Protein C10 and a nanobody: which side chains suit the site?

The target is Protein C10 from Simkania, and the chain shown may be only one domain of it. The binder is a nanobody, a small single-domain antibody fragment. Every structure here is computed, and so is every verdict on binding; nothing has been measured in a laboratory.

Target sequence: MSELVQAQTEIFALLKQKEEQLSKIRASAEPLIEKWQKFLGVILPIQIMIIRKYGYAGNQKGLAEFNEKLVKEAQTNPELKKLNEDKWLYLFKTTFGLKEVKSISLEEAQKMTSEIADAMTSEEFLQKIDEVMSNIQEGSMLERRQRLLDVLLPVQMEVMERYGFPGEEGYVQAQRAMMDFFFDPVVIEAAQRAQDTIFKRAKLMG

Starting nanobody sequence: DVQLQASGGGSVQAGGSLRLSCVASQNIENFFSVGWYRQVPGSQRERVALIARKYTLYAGSVEGRFTISRDNAKNSIYLQMNNLKPEDSAVYYCRASGSKVYWGQGTQVTVSS

Backbone model:
């Protein structure tokens, strides 16, 4: 049995033990975008805990390496492919009430991420960040973060819509689909460039 | 489903004003964002003005001239367009985004020199 099949089996079993917690997220009145954030808070600690048992770093770099090997082996291992598909369909149904899990090609993922990064680093958007932050008291990092998230989401979602991911359902689908590509250098560079630029402009660095 | 009915377009001389209206079939407070987009033939739709949460976003080319507003009691979204220019000529669409995205049918704005 592949170590990846073993690891995913353990992850899925632990995630099933969180069914009550995930169902509470689905039942809440919150928008899907906020449900996505709570969902990550449930699944990421479990994924990180298990991949450490299999020799991966217990951080984002280790998770990216694990996901890369998962994607590669699933191309030639039907048991692993089905297990991973079943896991995500279970998670999406349980947490969001969604009946399907969408995918994206690597080429489209690279293009979508690059377009989001271009929009976020445009002078027009950076000036909007300045405007939104103009009346905040110094040292209010939580409020700066919330305002940044509120103003960037519509811009991200406009791009995601063009790639077949409309609305808040599209946002959740796109975020999951992009998880398959966090090992890709083009995707990483675009995401890092955008984050560094907007966090610097919003005074969230340092 | 959600129906959006846009109205208020027409022909106007440069420097003139128009007010667009869009009536939704459901409570517009339930959407993440509401706004106006425009399209000239052969181009992609572009954002003109958007209300998302407590913030508005305007295209740079319309800032200072256009004002978006909404009236939750009437389930209506408005775009006041002042100092209109020929380059503002387009079909204007209202849009509401929540779990899914909904578009109005559009209303033509034509600005003469």

Residues are numbered sequentially along each chain, not by an antibody scheme. The site is mostly helical. Its greasy center is the target's Leu153, Pro154 and Met157, and the nanobody's Phe32 (CDR1), Ala52 and Leu57 (both CDR2) pack there. Charged residues surround it: Lys128 and Arg147 are basic, while Glu124, Asp150, Glu158, Glu161, Glu168 and Glu169 are acidic. The nanobody's Arg53 pairs with Asp150, its Arg47 with Glu158 and its Arg95 with Glu161. Near the target's Pro166, the CDR3 loop runs alongside Glu168 and Glu169, held by backbone hydrogen bonds.

Each design below alters the parent sequence, meaning the best design so far. A design that is predicted to do better becomes the new parent sequence.

1. Q: In CDR2, Lys54 has no steady target contact, and Thr56 makes a backbone hydrogen bond to the target's Lys128. What do p.Lys54Asp and p.Thr56Tyr do together? A: The pair is predicted to diminish binding, so the parent sequence stays. Asp54 only just reaches the target's Arg147, and Tyr56 keeps the backbone hydrogen bond. Nearby, the nanobody's Tyr55 adds packing on Val151, and its Glu63 no longer sits close to the like-charged Glu131. None of this explains the loss.

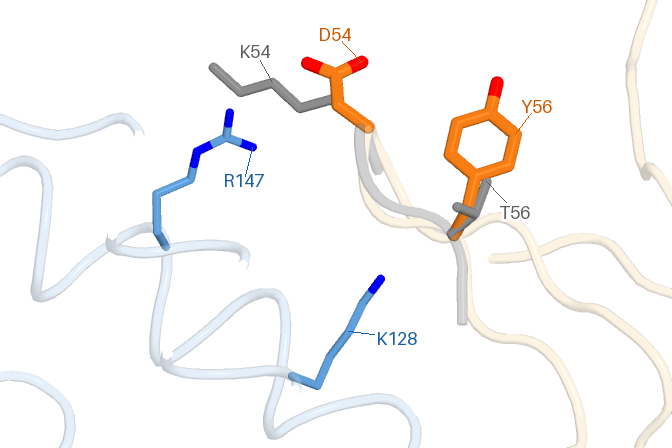
Close-up of p.Lys54Asp and p.Thr56Tyr with the target's Lys128 and Arg147; old side chains are gray, new ones orange and target residues blue. These views use one predicted model apiece and draw its polar contacts as dashes; only those that persist from model to model count as bonds in the text.

2. Q: Leu57, in CDR2, packs on the target's Lys128 and Pro154. How does p.Leu57Arg fare? A: This design is predicted to bind much more weakly, and the parent sequence is unchanged. Where Leu57 has a settled place, the model finds no reliable placement for Arg57. A likely reason is that the change swaps a greasy side chain for a positive charge beside Lys128, which is also positive.

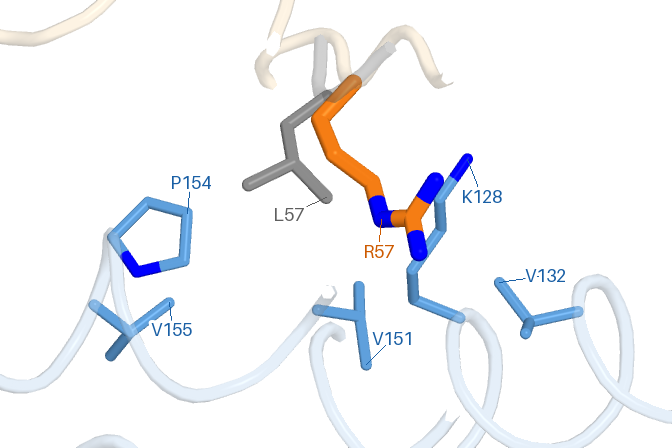
Close-up of p.Leu57Arg, laid onto the earlier design's pose, near the target's Lys128, Val132, Val151, Pro154 and Val155.

3. Q: Here p.Lys54Asp is joined by p.Gly98Asn, in CDR3, where Gly98 shares a backbone-to-backbone hydrogen bond with the target's Glu168. What is the result? A: It comes out behind in the prediction, and the parent sequence remains. Asp54 now forms a salt bridge with Arg147 but lies near the like-charged Asp150. Asn98 keeps the backbone bond, and Ser99 gains packing on Glu169. Tyr55 gains Val151 but loses its packing on Arg147. Perhaps Asp54 and Tyr55 compete for that arginine, though the design cannot separate its two changes.

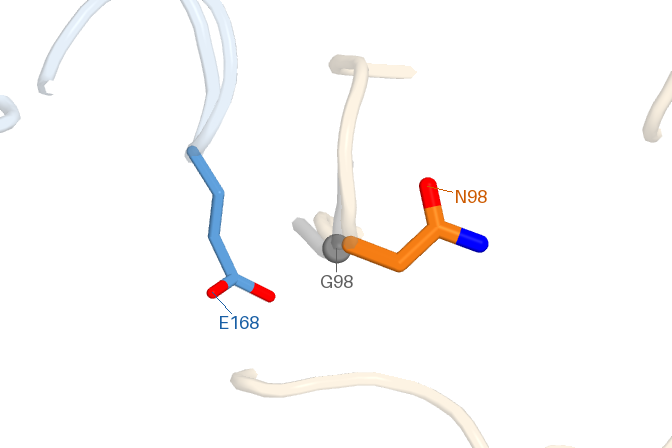
Close-up of p.Gly98Asn with the target's Glu168.

4. Q: Tyr55 packs on the target's Val132, Arg147 and Asp150 and hydrogen-bonds to Arg147. What follows from p.Tyr55Val with p.Thr56Tyr? A: Together they are predicted to boost binding, and both carry forward into a new parent sequence. Val55 is smaller and packs on Asp150 and Val151, giving up Val132 and Arg147. Tyr56 keeps the backbone hydrogen bond to Lys128 that Thr56 made. The contacts at these positions shrink rather than grow, so they do not explain the gain, and neither change can claim it alone.

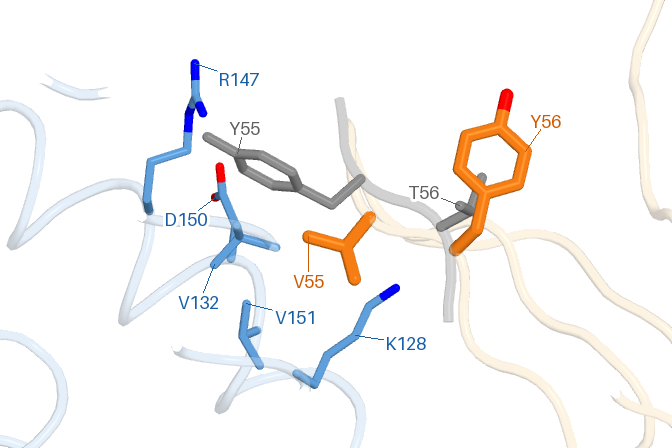
Close-up of p.Tyr55Val and p.Thr56Tyr with the target's Lys128, Val132, Arg147, Asp150 and Val151.

5. Q: In CDR3, Val101 packs on the target's Pro166. What happens when p.Val101Ser is combined with p.Gly98Asn? A: The combination comes out ahead in the prediction, and both changes join the parent sequence. Ser101 still packs on Pro166 and adds a hydrogen bond to Glu161, something valine's greasy side chain cannot offer; this may be part of the gain. Asn98 keeps the backbone bond to Glu168. Elsewhere, Tyr37 packs on Glu158, Ser99 packs on Glu169 and Gly60 makes a backbone hydrogen bond to Glu124, while Lys100 loses its packing on Glu169.

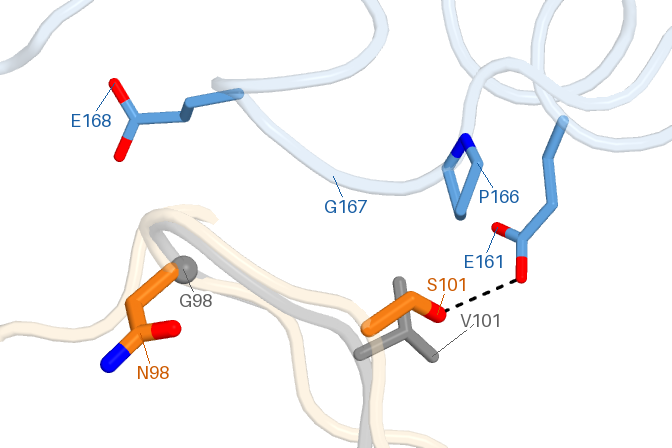
Close-up of p.Val101Ser and p.Gly98Asn with the target's Glu161, Pro166, Gly167 and Glu168.

6. Q: Arg53, in CDR2, forms a salt bridge with the target's Asp150. What is the effect of p.Arg53Tyr together with p.Asn98Met? A: This design is predicted to be very harmful to binding, so the parent sequence holds. Neither new side chain can be placed with confidence. Tyrosine carries no positive charge to pair with Asp150, which may be one cause, but the share owed to Met98 is unknown.

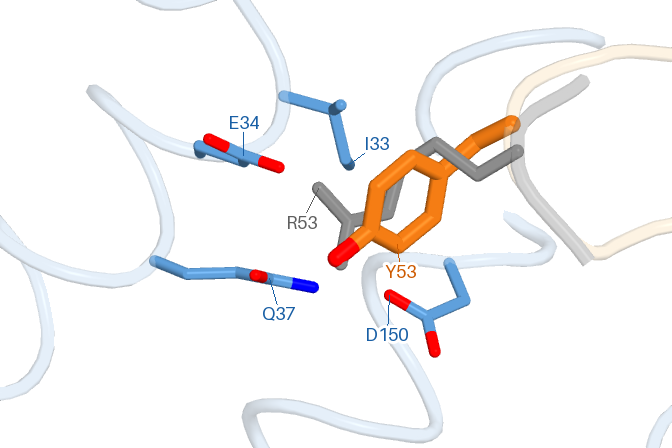
Close-up of p.Arg53Tyr with the target's Ile33, Glu34, Gln37 and Asp150.

7. Q: Tyr58, at the end of CDR2, has only a marginal contact with the target's Glu124. Does p.Tyr58Gln matter? A: It is predicted to be harmless, leaving binding about the same, and the parent sequence keeps Tyr58. Gln58 touches Glu124 as lightly as tyrosine does. Gln44, in the framework, gains a hydrogen bond to the target's Arg162, with no clear benefit. A side chain with so little contact probably has little to lose.

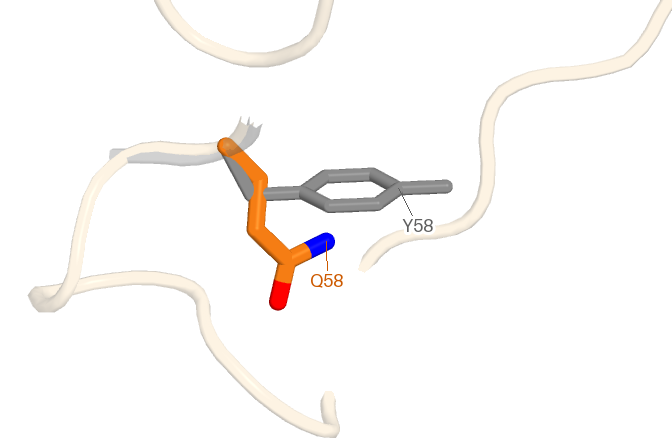
Close-up of p.Tyr58Gln, with no target residue close enough to be drawn.

8. Q: The parent sequence now has Val55 and still has Lys54, which makes no steady contact. What does p.Lys54Asp do on its own? A: By itself, the change is predicted to be helpful, and Asp54 enters the parent sequence. It forms a salt bridge with the target's Arg147, an attraction of opposite charges that plausibly outweighs the nearby like charge of Asp150. Leu50 also gains packing on Pro154. The same change was in two designs that fell behind, but position 55 was then tyrosine and each had a second change.

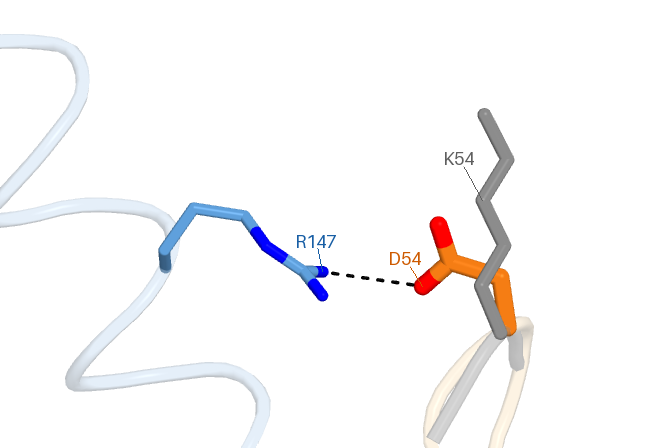
Close-up of p.Lys54Asp with the target's Arg147.

9. Q: Val55 packs on the target's Asp150 and Val151, and Ser99 joins the backbones of Glu168 and Glu169. How do the larger side chains of p.Val55Leu and p.Ser99Phe perform? A: The design is predicted to bind far more weakly, and the parent sequence stands. Leu55 trades Asp150 for Lys128 and keeps Val151. Phe99 keeps its backbone bonds and packs on the target's Leu32, Leu98 and Glu169. Asp54 also moves away from Asp150. The contacts look ample, so they leave the drop unexplained; the added bulk may fit poorly.

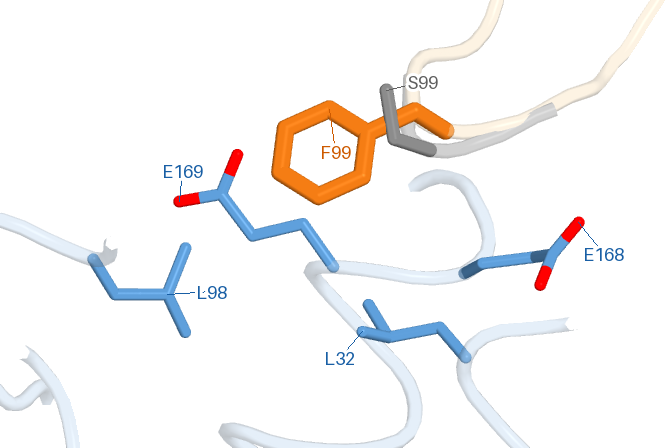
Close-up of p.Ser99Phe with the target's Leu32, Leu98, Glu168 and Glu169.

10. Q: What if p.Leu57Arg is tried again, this time with p.Ser99Arg? A: Binding is predicted to suffer badly, and the parent sequence is kept. The model settles on no trustworthy position for either arginine. Arg57 had the same effect alone in the starting sequence, probably because it puts a positive charge near Lys128, so it may account for this loss too. Whether Arg99 adds to the harm cannot be told.

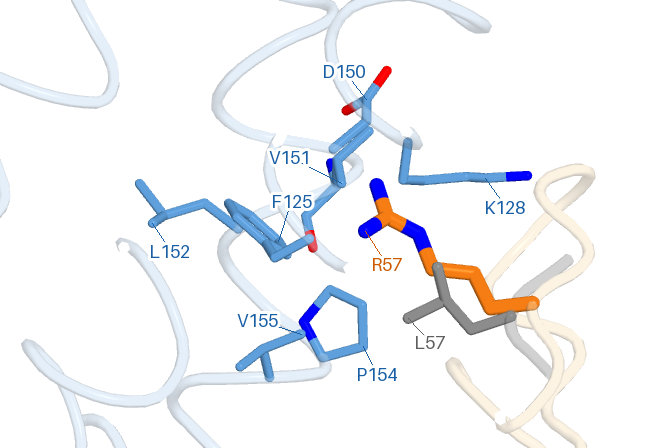
Close-up of p.Leu57Arg, laid onto the earlier design's pose, near the target's Phe125, Lys128, Asp150, Val151, Leu152, Pro154 and Val155.

11. Q: What is the outcome of p.Val55Tyr and p.Ser101Val, which restore the starting residues at both positions? A: The reversal comes out far behind in the prediction, so Val55 and Ser101 remain. Tyr55 regains packing on Val132 and Arg147 and the hydrogen bond to Arg147, and Arg53 packs on Asp150. Val101 packs on Glu161 and Pro166 but cannot replace serine's hydrogen bond to Glu161, which may contribute. Lys100 also loses a salt bridge with Glu169, and Asp54 is no longer close to Asp150.

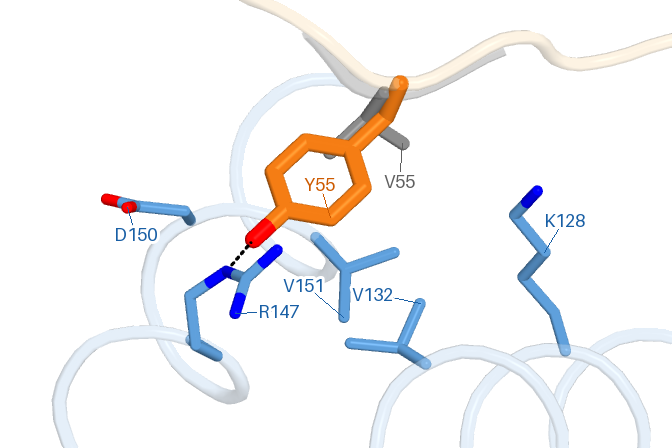
Close-up of p.Val55Tyr with the target's Lys128, Val132, Arg147, Asp150 and Val151.

12. Q: How does the parent sequence respond to p.Tyr58Glu with p.Ser99Tyr? A: Poorly: the two are predicted to diminish binding severely, and neither is kept. No dependable pose emerges for Glu58 or Tyr99. Glu58 would bring a negative charge toward the target's Glu124, a plausible source of repulsion, but Tyr99 could be equally to blame.

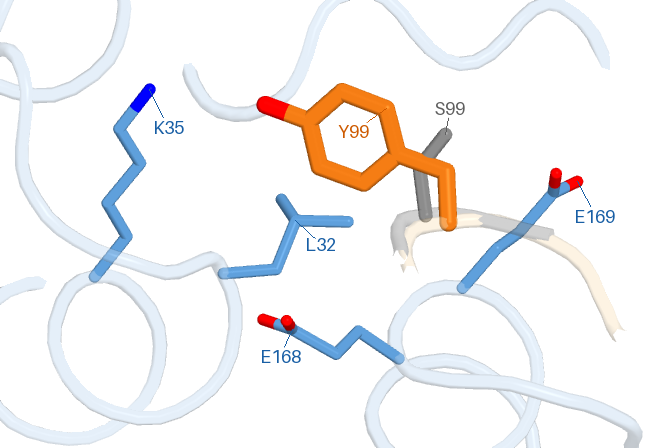
Close-up of p.Ser99Tyr with the target's Leu32, Lys35, Glu168 and Glu169.

13. Q: Ala52 and Leu57 both pack on the target's Pro154. What do p.Ala52Tyr and p.Leu57Thr do there? A: They are predicted to be strongly harmful, and the parent sequence is unchanged. Neither Tyr52 nor Thr57 has a confident placement. Tyrosine is far bulkier than alanine and may not fit so close to Pro154, though the loss cannot be divided between the two changes.

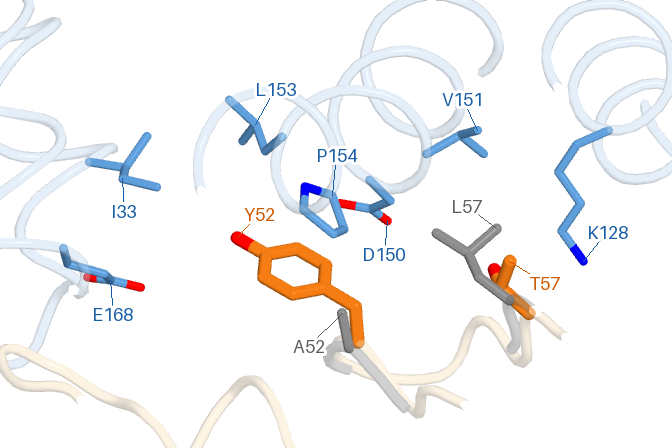
Close-up of p.Ala52Tyr and p.Leu57Thr with the target's Ile33, Lys128, Asp150, Val151, Leu153, Pro154 and Glu168.

14. Q: Leu50, in CDR2, packs on the target's Pro154 and Glu158. What comes of p.Leu50Lys with p.Ser99His? A: This pair is predicted to bind much more weakly, and the parent sequence remains in place. Both new side chains lack a reliable position, so there are no new contacts to read, and this design alone cannot say which change does the damage.

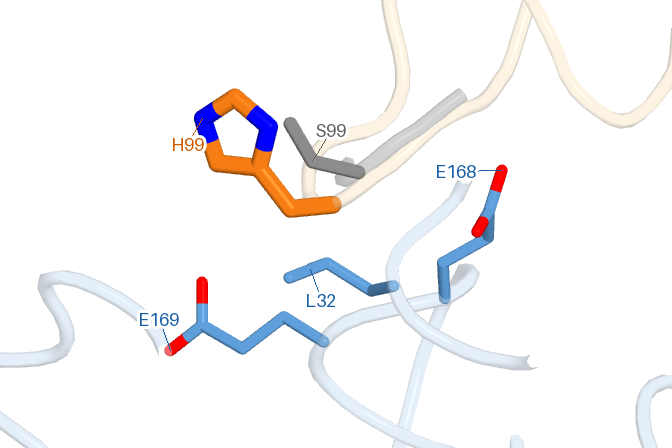
Close-up of p.Ser99His with the target's Leu32, Glu168 and Glu169.

15. Q: And p.Leu50Lys without any partner? A: Alone, it is still predicted to be very harmful, and Leu50 stays in the parent sequence. Lys50 has no confident pose. It would be near Glu158, an opposite charge, yet that does not rescue the design; losing greasy packing on Pro154 is the likelier cause. Lys50 is therefore enough to explain the previous result, and His99 remains unjudged.

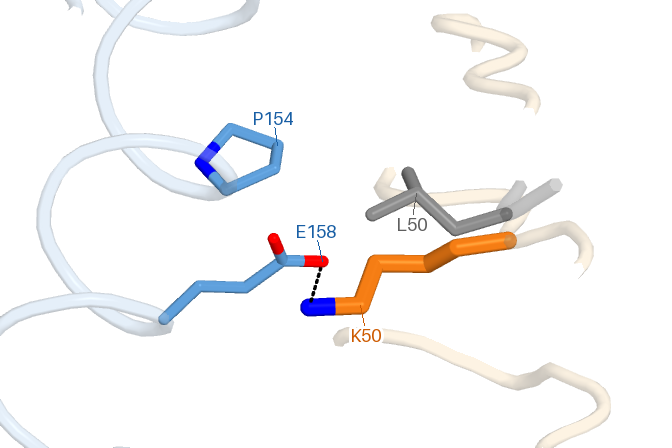
Close-up of p.Leu50Lys with the target's Pro154 and Glu158.

16. Q: Phe32 packs on the target's Leu153, Pro154 and Met157. What do p.Phe32Leu and p.Ser99Asn bring? A: The design falls far behind in the prediction, and the parent sequence is retained. The nanobody's Leu32 reaches only Met157, perhaps because it is smaller than phenylalanine and lacks the ring. Asn99 keeps the backbone bonds and packs on Glu169 and the target's own Leu32. Val55 loses its packing on Asp150, and Asp54 is no longer near that residue. The two changes are not separated.

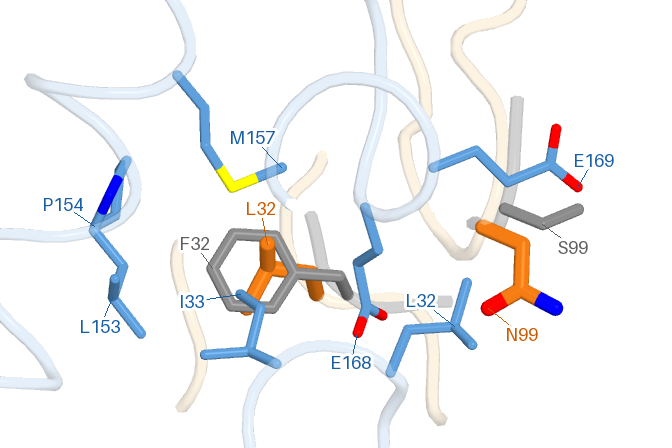
Close-up of p.Ser99Asn and p.Phe32Leu with the target's Leu32, Ile33, Leu153, Pro154, Met157, Glu168 and Glu169.

The overall best is the parent sequence as it now stands, with p.Lys54Asp, p.Tyr55Val, p.Thr56Tyr, p.Gly98Asn and p.Val101Ser. It is predicted to bind far more tightly than the starting nanobody.

Final nanobody sequence: DVQLQASGGGSVQAGGSLRLSCVASQNIENFFSVGWYRQVPGSQRERVALIARDVYLYAGSVEGRFTISRDNAKNSIYLQMNNLKPEDSAVYYCRASNSKSYWGQGTQVTVSS

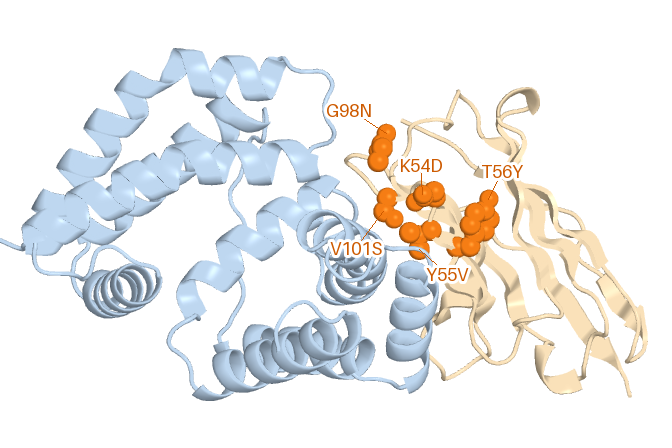
The whole final complex, with the target pale blue, the nanobody pale orange and the side chains that differ from the start shown as orange spheres.

What does this target want from a binder? Around Pro154, the predictions favor greasy side chains that fit closely: Leu50, Leu57 and, less certainly, Phe32 and the small Ala52. Lysine at 50 and arginine at 57 are each predicted to be very harmful alone, so charge is best avoided there. Around that center, the predictions favor matched charges. Asp54 suits the target's Arg147, at least when Val55 is beside it, and Arg53 suits Asp150, though its replacement was tested only alongside another change. At position 55, valine is the favored residue, but leucine and tyrosine were each judged in company. In CDR3, Ser101 offers a hydrogen bond to Glu161, and Ser99 lies against Glu168 and Glu169. Every replacement at 99 is in a design predicted to do far worse, but always with a second change, so keeping serine is a cautious choice, not a proven need. Position 58 tolerates glutamine; glutamate, near Glu124, looks risky. Finally, more contacts do not guarantee a better prediction: some designs that add packing still fall far behind.